Edits to an antibody Fv modelled against ThiS

The target was the bacterial sulfur carrier protein ThiS.

Target sequence: MEIDVNGERQTMVYPLTVAELLCELAIDPKTVIVERNMKILKREDHGAQSLAEGDVLEIIQMVSGG

Starting Fv, numbered sequentially along each chain: VH: QVQLVQSGAEVKKPGASVKVSCKASGYNFTTSMMHWVRQAPGQRLEWMGWIVIYDGTTKYSQKFQGRVTITRDTSASTAYMELSSLRSEDTAVYYCAGRVRRLGTGFGLSYWGQGTLVTVSS VL: DIQMTQSPSTLSASVGDRVTITCRASQSISKYLAWYQQKPGKAPKLLIYDASSLQSGVPSRFSGSGSGTEFTLTISSLQPDDFATYYCQQSQYLPFTFGQGTKVEIK

The two are predicted to dock like this:
Amino acid sequence: MEIDVNGERQTMVYPLTVAELLCELAIDPKTVIVERNMKILKREDHGAQSLAEGDVLEIIQMVSGG
Amino acid sequence: QVQLVQSGAEVKKPGASVKVSCKASGYNFTTSMMHWVRQAPGQRLEWMGWIVIYDGTTKYSQKFQGRVTITRDTSASTAYMELSSLRSEDTAVYYCAGRVRRLGTGFGLSYWGQGTLVTVSS
Amino acid sequence: DIQMTQSPSTLSASVGDRVTITCRASQSISKYLAWYQQKPGKAPKLLIYDASSLQSGVPSRFSGSGSGTEFTLTISSLQPDDFATYYCQQSQYLPFTFGQGTKVEIK
């Protein structure tokens, strides 16, 4: 299965959820906003659905006020 | 250095439950997944399931669905596996395990706890 | 569930021998096959992932090959430390499944 993450094609062995994907990327979910197919996902929804072939993810680092 | 330290051996009667703990150190536990794998004496390894630590979501092998519950306590850096309605064939060494993260690779398990022997006898 | 079958079940060999262990999957698992070494009383040790990729810290005498349904683990020159049981594992499909093991023992 292949998806696009931040403009780069990624191969996934198993159709992971967003929560599982963030773990595989070693990304702290509190530090990012995830956009799936042009729609922002709330953090509580990261584990709800498996990713699908051809999904496009943008993982956006949140910048705090310092 | 990654370290997984499991709770000690247990002896149980058929019909009871067991809960094995796995304390992690040396890496960011919260952004990880934890796998559980068992091995009956002289038998092959058997994958039981995994948990995503930060949100507590799980996937279980269908063989154990309904009897296994995998949980965690993030503040204690500890994962748990509970197996209920124990039978003699559940006698096994139970391992927690994790992997070096590399997207696009298979789920080879690269670091393991020392194992916890659970003996189920009448 | 994907059935993983190893051959042989037991193998007697001498130090210095070339050892080959095979693993067959009941359907294609692409390259998503790992090999483990296990000694009595110890947790498994990952040797090879993705059929042929050597895990960090594993001696180069271990190599893996194959894809689809047929895979091999080769030890080019068996050492005393290599007497153990070896397992293959697929991770293409849940549940992940392991072979029955191949015990490599002293001839």
């Amino acid at each position: 299965m292949e998806i696009d993450v931040n403009g780069e094609r990624q191969t996934m062995v198993y159709p992971l959820t967003v929560a599982e994907l963030l773990c595989e990327l070693a990304i702290d979910p509190k530090t990012v906003i995830v956009e799936r197919n042009m729609k922002i996902l709330k953090r509580e929804d990261h584990g709800a659905q498996s990713l699908a072939e051809g999904d496009v993810l943008e993982i956006i680092q949140m910048v705090s006020g310092g | 250095q990654v370290q997984l330290v499991q709770s000690g051996a247990e002896v149980k009667k058929p019909g009871a439950s067991v809960k094995v703990s796995c304390k992690a150190s040396g890496y960011n536990f919260t952004t990880s997944m934890m796998h559980w794998v068992r091995q009956a004496p002289g038998q092959r390894l058997e994958w039981m399931g995994w948990i995503v630590i930060y949100d507590g979501t799980t996937k279980y092998s269908q063989k154990f669905q309904g009897r296994v519950t995998i949980t965690r306590d993030t503040s204690a850096s500890t994962a748990y596996m509970e197996l209920s309605s124990l039978r003699s064939e559940d006698t096994a060494v139970y391992y927690c395990a994790g992997r070096v993260r590399r997207l696009g690779t298979g789920f080879g398990l690269s670091y393991w706890g020392q194992g916890t022997l659970v003996t189920v006898s009448s | 569930d994907i059935q993983m079958t190893q051959s042989p079940s037991t193998l007697s060999a001498s130090v210095g021998d070339r050892v080959t262990i095979t693993c067959r999957a009941s359907q294609s698992i692409s390259k998503y096959l790992a090999w483990y070494q296990q000694k009595p009383g110890k947790a498994p040790k990952l040797l090879i992932y993705d059929a042929s990729s050597l895990q960090s810290g594993v001696p180069s005498r271990f190599s893996g090959s194959g894809s689809g349904t047929e895979f091999t683990l080769t030890i080019s020159s068996l050492q005393p430390d290599d007497f153990a049981t070896y397992y293959c594992q697929q991770s293409q499909y849940l549940p992940f499944t392991f072979g029955q093991g191949t015990k490599v023992e002293i001839k």

All structures and binding changes were computed, not measured, and each outcome reflects how a structure prediction rated the variant's interface.

In round 1, VH T105W decreased predicted affinity relative to the starting design. VH Thr105, in CDR-H3, had only grazed target Val13, and with tryptophan the complex could not be modelled reliably. The large indole may have lacked room at this site.

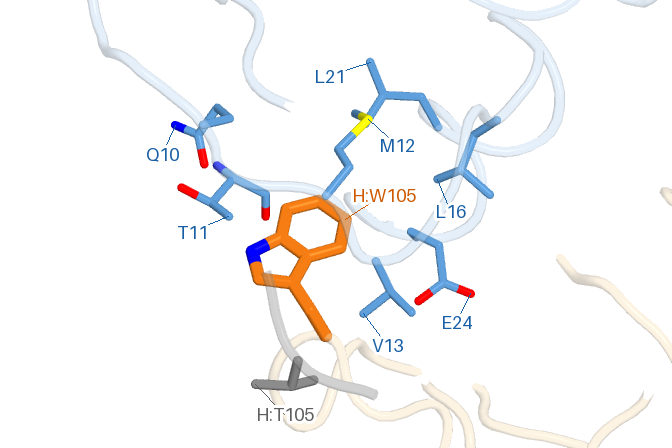
VH T105W near target Thr11, Met12 and Val13, with the old side chain gray, the new one orange and target residues blue. These views use one predicted model apiece and draw its polar contacts as dashes; only those that persist from model to model count as bonds in the text.

Round 2, VH F107L + VL S91F, scored below the starting design. VH Phe107 in CDR-H3 had packed against target Glu24, while VL Ser91 in CDR-L3 had lain at the margin of target Val13. The variant's placement was uncertain, and the loss of one ring could not be separated from the addition of the other.

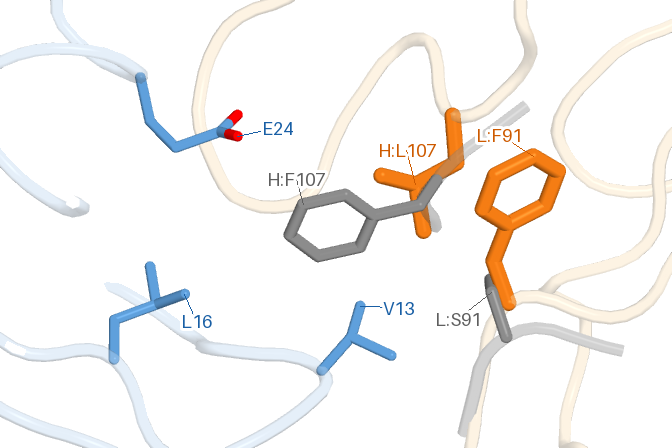
VH F107L + VL S91F with target Val13, Leu16 and Glu24.

VH T31F, in round 3, lowered predicted affinity. VH Thr31 in CDR-H1 had rested against Ile27 and Asp28 in a target loop. No dependable binding mode emerged with phenylalanine, which was perhaps a poor substitute for a small polar residue beside an aspartate.

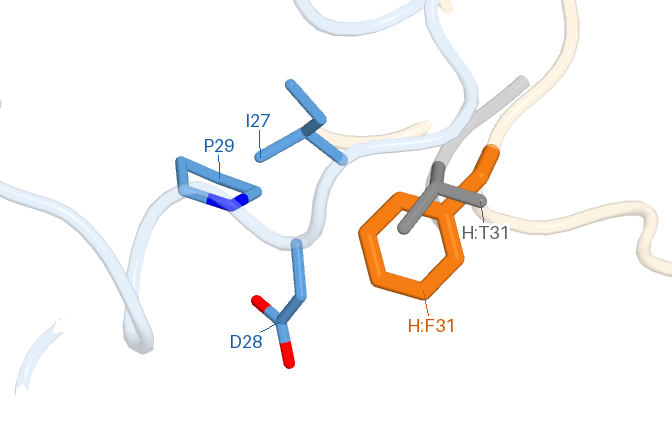
VH T31F with target Ile27, Asp28 and Pro29.

In round 4, VH R101F scored below the starting design. VH Arg101 in CDR-H3 had packed against target Glu24 and Ala26, where a helix gives way to a loop. The variant's geometry was unresolved, although a bulky aromatic side chain may have fitted this spot poorly.

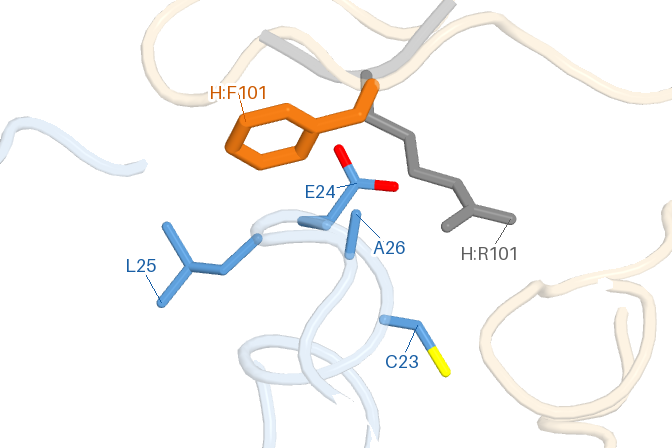
VH R101F with target Cys23, Glu24, Leu25 and Ala26.

Round 5 combined VH V52I + G104P, and predicted affinity decreased. VH Val52 in CDR-H2 had contacted the target helix at Ala19 and Glu20, and VH Gly104 in CDR-H3 had formed a backbone hydrogen bond with Thr11 on a target strand. The variant had no reliable placement. Proline restricts the backbone and lacks an amide hydrogen, so it could have disturbed that pairing, but neither edit was isolated.

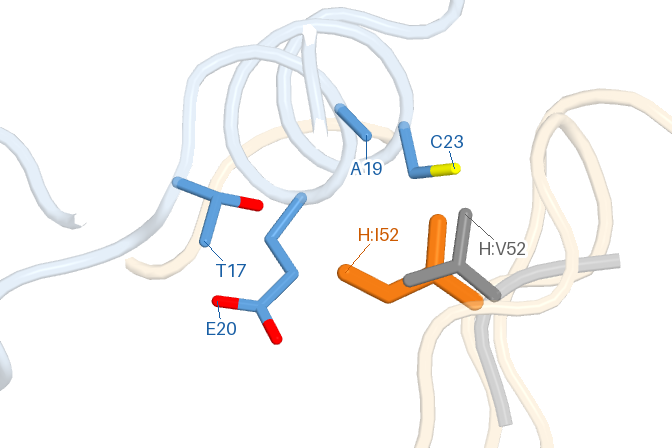
VH V52I, with the variant laid onto the earlier design's pose, near target Thr17, Ala19, Glu20 and Cys23.

VH G104T, made alone in round 6, also scored below the starting design. With threonine replacing the glycine that had bonded to target Thr11, the model did not settle on a convincing complex. This suggested that the close backbone approach relied on glycine's small size or conformational freedom.

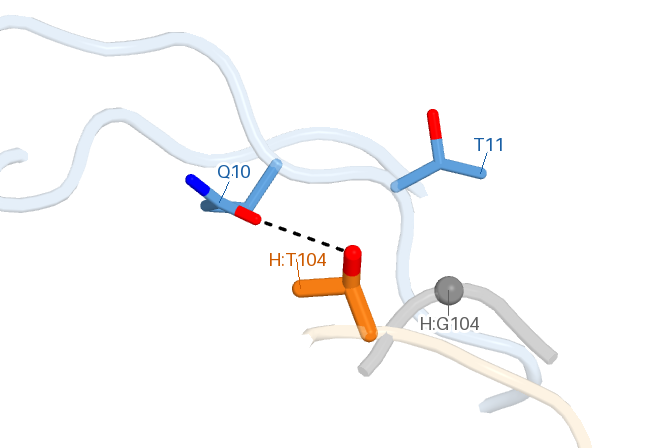
VH G104T with target Gln10 and Thr11.

In round 7, VH R102K + VL S91T increased predicted affinity, and the variant became the running best. Like their predecessors, VH Lys102 in CDR-H3 only brushed target Glu24 and VL Thr91 only brushed target Val13. The changes lay elsewhere: VH Trp50 gained packing against target Leu16, VH Phe107 shifted its contact from target Glu24 to Val13, and VL Gln92 traded a hydrogen bond to the Val13 backbone for packing on that residue. A resettling toward these hydrophobic residues may have explained the gain, which could not be assigned to either edit.

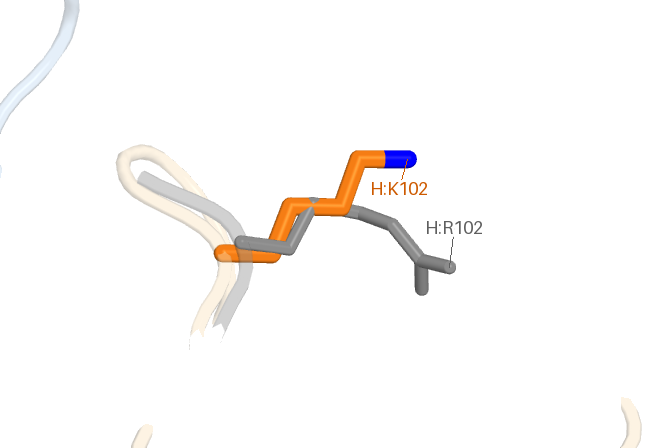
VH R102K, with no target residue close enough to be drawn.

Round 8, VH Y54F, scored above the running best and was carried forward. In the preceding design, VH Tyr54 in CDR-H2 had packed against target Pro29 and Arg43. Phenylalanine kept those contacts and added target Lys30, while VH Phe107 regained target Glu24. The hydroxyl appeared dispensable, and the plain ring probably suited the proline and the hydrocarbon portions of the lysine and arginine side chains.

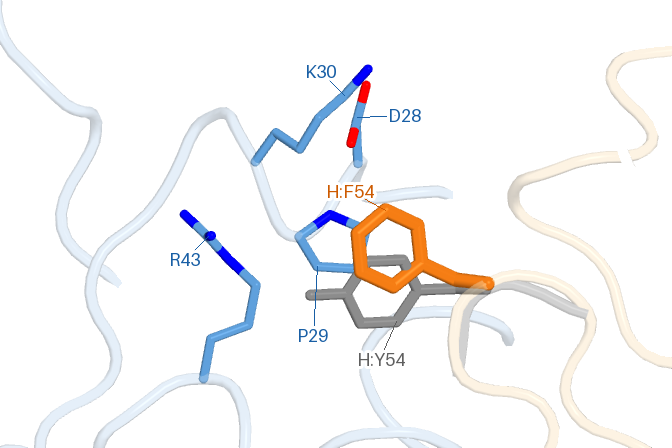
VH Y54F with target Asp28, Pro29, Lys30 and Arg43.

Predicted affinity fell sharply with VL L94F in round 9. VL Leu94 in CDR-L3 had packed against Tyr14 in a target loop, whereas the variant could not be positioned with confidence. Aromatic rings often pair well, but the space beside this tyrosine may have suited only the smaller, more adaptable leucine.

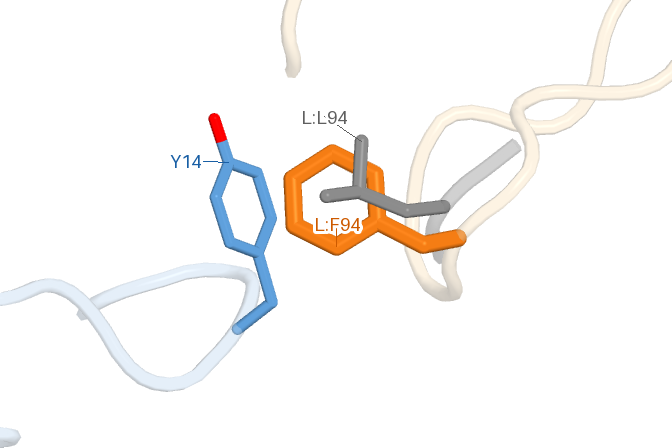
VL L94F with target Tyr14.

In round 10, VH T31E scored far below the running best. VH Thr31 had been in contact with target Asp28, and glutamate left the binding mode undefined. Repulsion between the carboxylates was a plausible contributor. Together with round 3, the result pointed to a preference for a small, uncharged side chain.

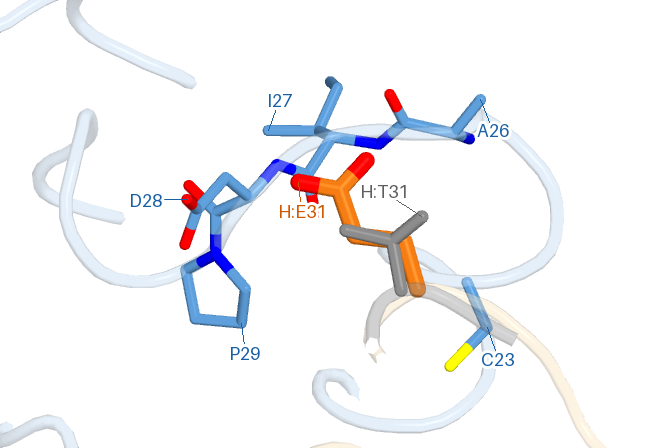
VH T31E, with the variant laid onto the earlier design's pose, near target Ile27, Asp28 and Pro29.

Round 11 introduced VH R99K, which increased predicted affinity and joined the running best. VH Arg99 in CDR-H3 had formed a salt bridge with target Glu24. Lysine preserved the bridge and also packed against the glutamate. Nearby, VH Lys102 gained a backbone hydrogen bond to target Glu24, and VH Leu103 gained packing against it. The slimmer cationic side chain may have let the loop close more snugly on the helix.

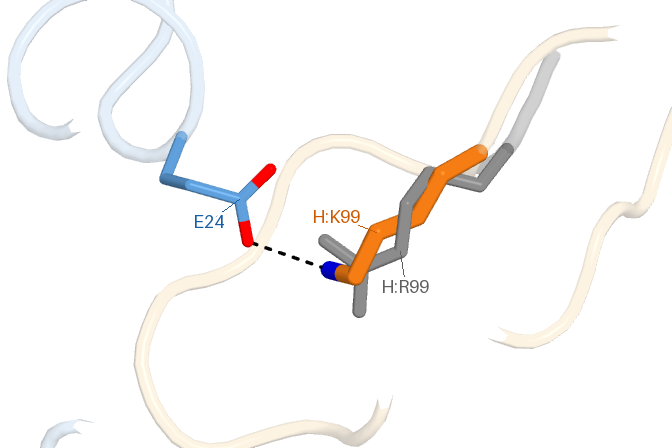
VH R99K with target Glu24.

VH S32D + W50N, in round 12, produced a large decrease in predicted affinity. VH Ser32 in CDR-H1 had scarcely reached target Cys23, but VH Trp50 in CDR-H2 had packed against target Leu16 and Glu20 and hydrogen-bonded to the latter. No trustworthy complex was obtained. Asparagine can donate a hydrogen bond but offers little of the indole's surface, and aspartate added negative charge near an acidic helix. Either edit could have been responsible.

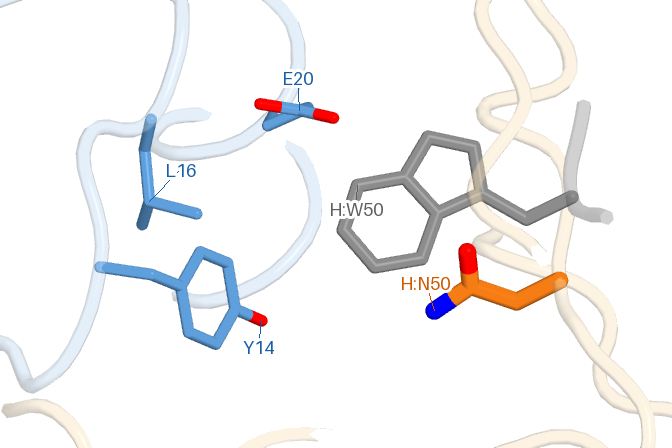
VH W50N with target Tyr14, Leu16 and Glu20.

In round 13, VL Y32L scored far below the running best. VL Tyr32 in CDR-L1 had packed against target Val13, while leucine contacted Thr11 and Met12 on the adjoining target strand. VH Arg101 and Leu103 lost their packing on target Glu24, and VH Lys102 lost its backbone hydrogen bond to it. The tyrosine therefore seemed to help hold the Fv in an orientation that kept CDR-H3 against the helix.

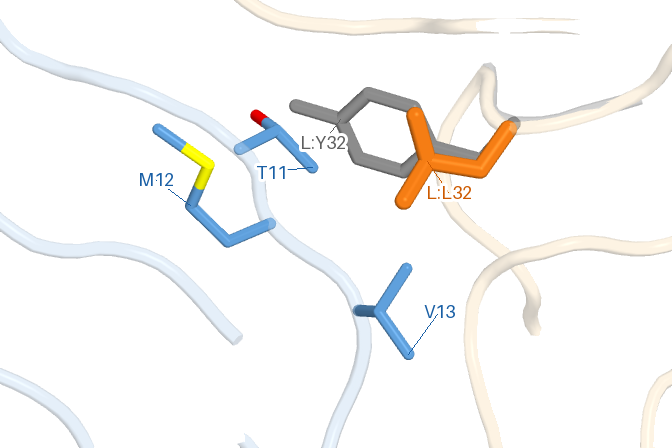
VL Y32L, with the old binder laid onto the new pose, near target Thr11, Met12 and Val13.

Round 14, VH K99I, decreased predicted affinity steeply. VH Lys99 had supplied both packing and a salt bridge at target Glu24, and the isoleucine variant yielded no credible arrangement. Since arginine and lysine had each formed the bridge, this position probably needed a positive charge on a long side chain.

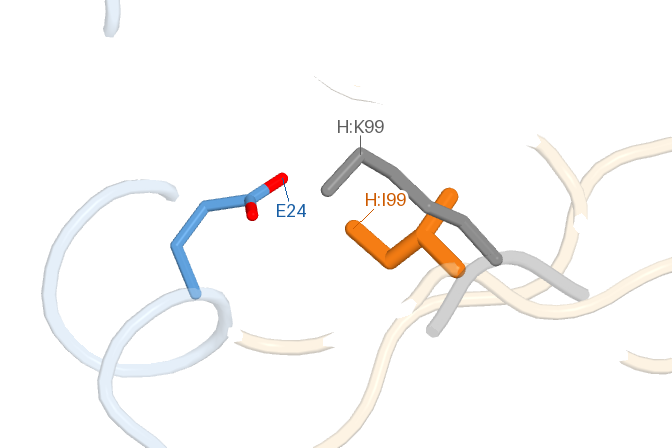
VH K99I with target Glu24.

The pair VH D55W + R101I scored far below the running best in round 15. VH Asp55 in CDR-H2 had been only marginally in touch with target Ala19 and Gly47, while VH Arg101 had packed against target Cys23, Glu24 and Ala26. The variant's orientation remained uncertain, and the contacts did not show whether the bulky tryptophan, the branched isoleucine or both caused the decline.

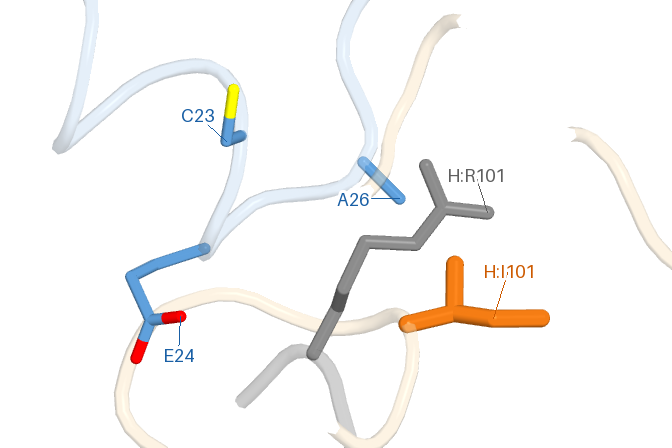
VH R101I, with the variant laid onto the earlier design's pose, near target Cys23, Glu24 and Ala26.

In round 16, VH R101P increased predicted affinity and was retained. Proline gave up the arginine's contact with target Cys23 but still packed against target Glu24 and Ala26, and VH Leu103 gained a backbone hydrogen bond to Glu24. A positive charge was thus unnecessary at VH position 101. Because the variants carrying phenylalanine or isoleucine there had scored lower, the benefit more likely came from proline's compact shape and its restraint of the loop than from hydrophobicity alone.

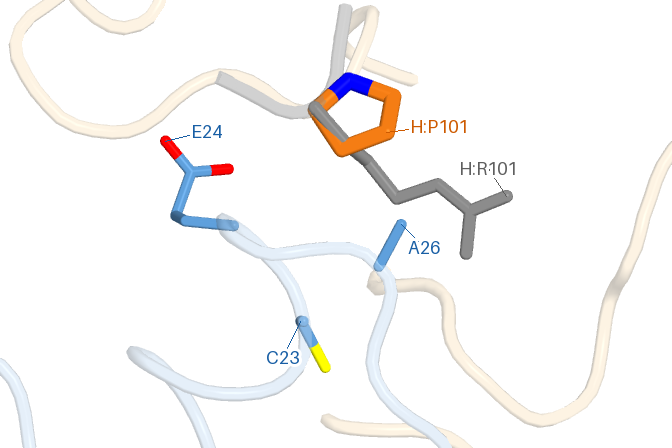
VH R101P with target Cys23, Glu24 and Ala26.

VH F54L, in round 17, scored far below the running best. VH Phe54 had spanned target Pro29, Lys30 and Arg43, but leucine reached only Pro29, and VH Pro101 lost its contact with target Ala26. Taken with round 8, this suggested that the patch called for the breadth of an aromatic ring, which may also interact favorably with the neighboring positive charges.

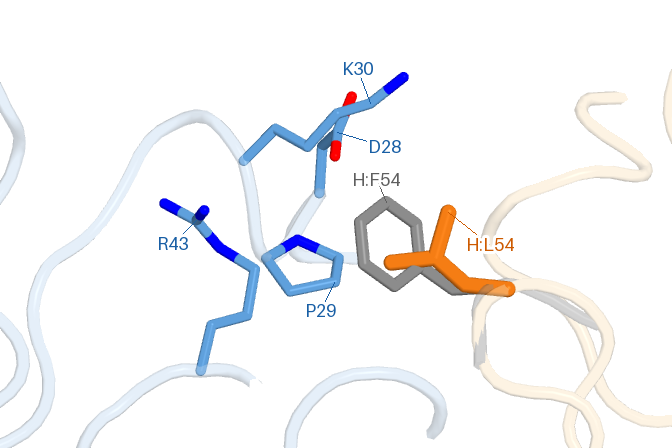
VH F54L with target Asp28, Pro29, Lys30 and Arg43.

In round 18, VL Q92L lowered predicted affinity. Both glutamine and leucine packed against target Val13 from this CDR-L3 position. The variant even added contacts, from VH Trp50 to target Tyr14 and from VH Phe107 to target Leu16, so the contacts did not account for the decrease.

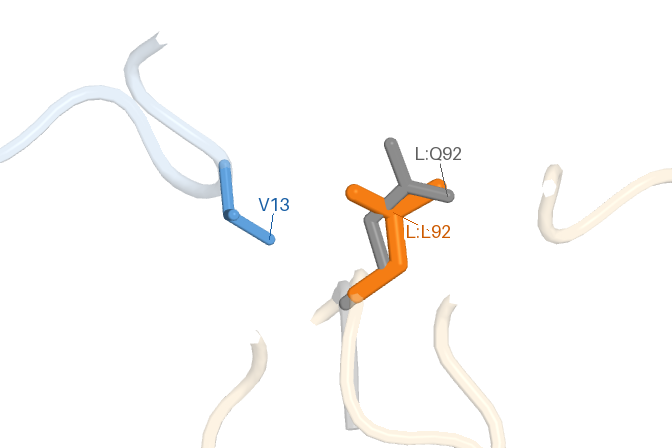
VL Q92L with target Val13.

The best design overall was that of round 16, carrying VH Y54F + R99K + R101P + R102K and VL S91T. It scored far above the starting design, and its interface was modelled with confidence.

Final Fv: VH: QVQLVQSGAEVKKPGASVKVSCKASGYNFTTSMMHWVRQAPGQRLEWMGWIVIFDGTTKYSQKFQGRVTITRDTSASTAYMELSSLRSEDTAVYYCAGKVPKLGTGFGLSYWGQGTLVTVSS VL: DIQMTQSPSTLSASVGDRVTITCRASQSISKYLAWYQQKPGKAPKLLIYDASSLQSGVPSRFSGSGSGTEFTLTISSLQPDDFATYYCQQTQYLPFTFGQGTKVEIK

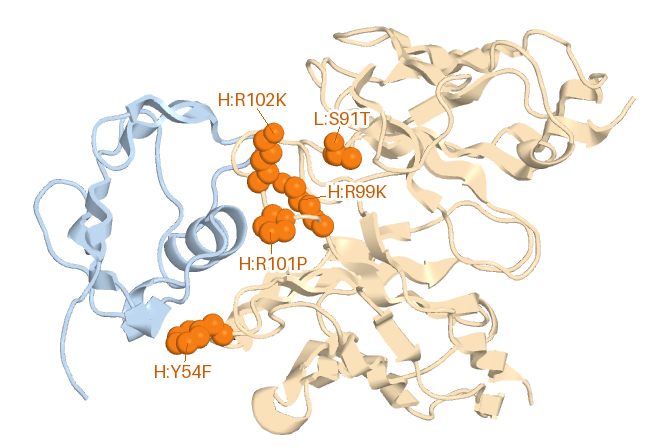
The whole final complex, with the target pale blue, the binder pale orange and the side chains that differ from the start as orange spheres.

The predictions favored a binder centered on the target's acidic helix. Target Glu24 was best met by a cation at VH 99, lysine ahead of arginine, and by backbone hydrogen bonds from VH Lys102 and Leu103, with proline at VH 101 and the ring of VH Phe107 alongside. Target Glu20 took a hydrogen bond from VH Trp50 and a salt bridge from VH Lys59, while VH Met33 and Val52 packed against the same helix, although none of these was edited alone. Around this center, the preferred residues were phenylalanine at VH 54 for target Pro29, Lys30 and Arg43, a small neutral threonine at VH 31 beside target Asp28, and glycine at VH 104 against the target strand. On the light chain, the predictions favored VL Tyr32 and Gln92 at target Val13 and VL Leu94 at target Tyr14.

The predictions disfavored adding aromatic bulk at VH 31, 101 or 105 or VL 94, replacing the rings at VH 54 or VL 32 with leucine, giving VH 104 a side chain, placing an acid beside target Asp28, and removing the cation that paired with target Glu24.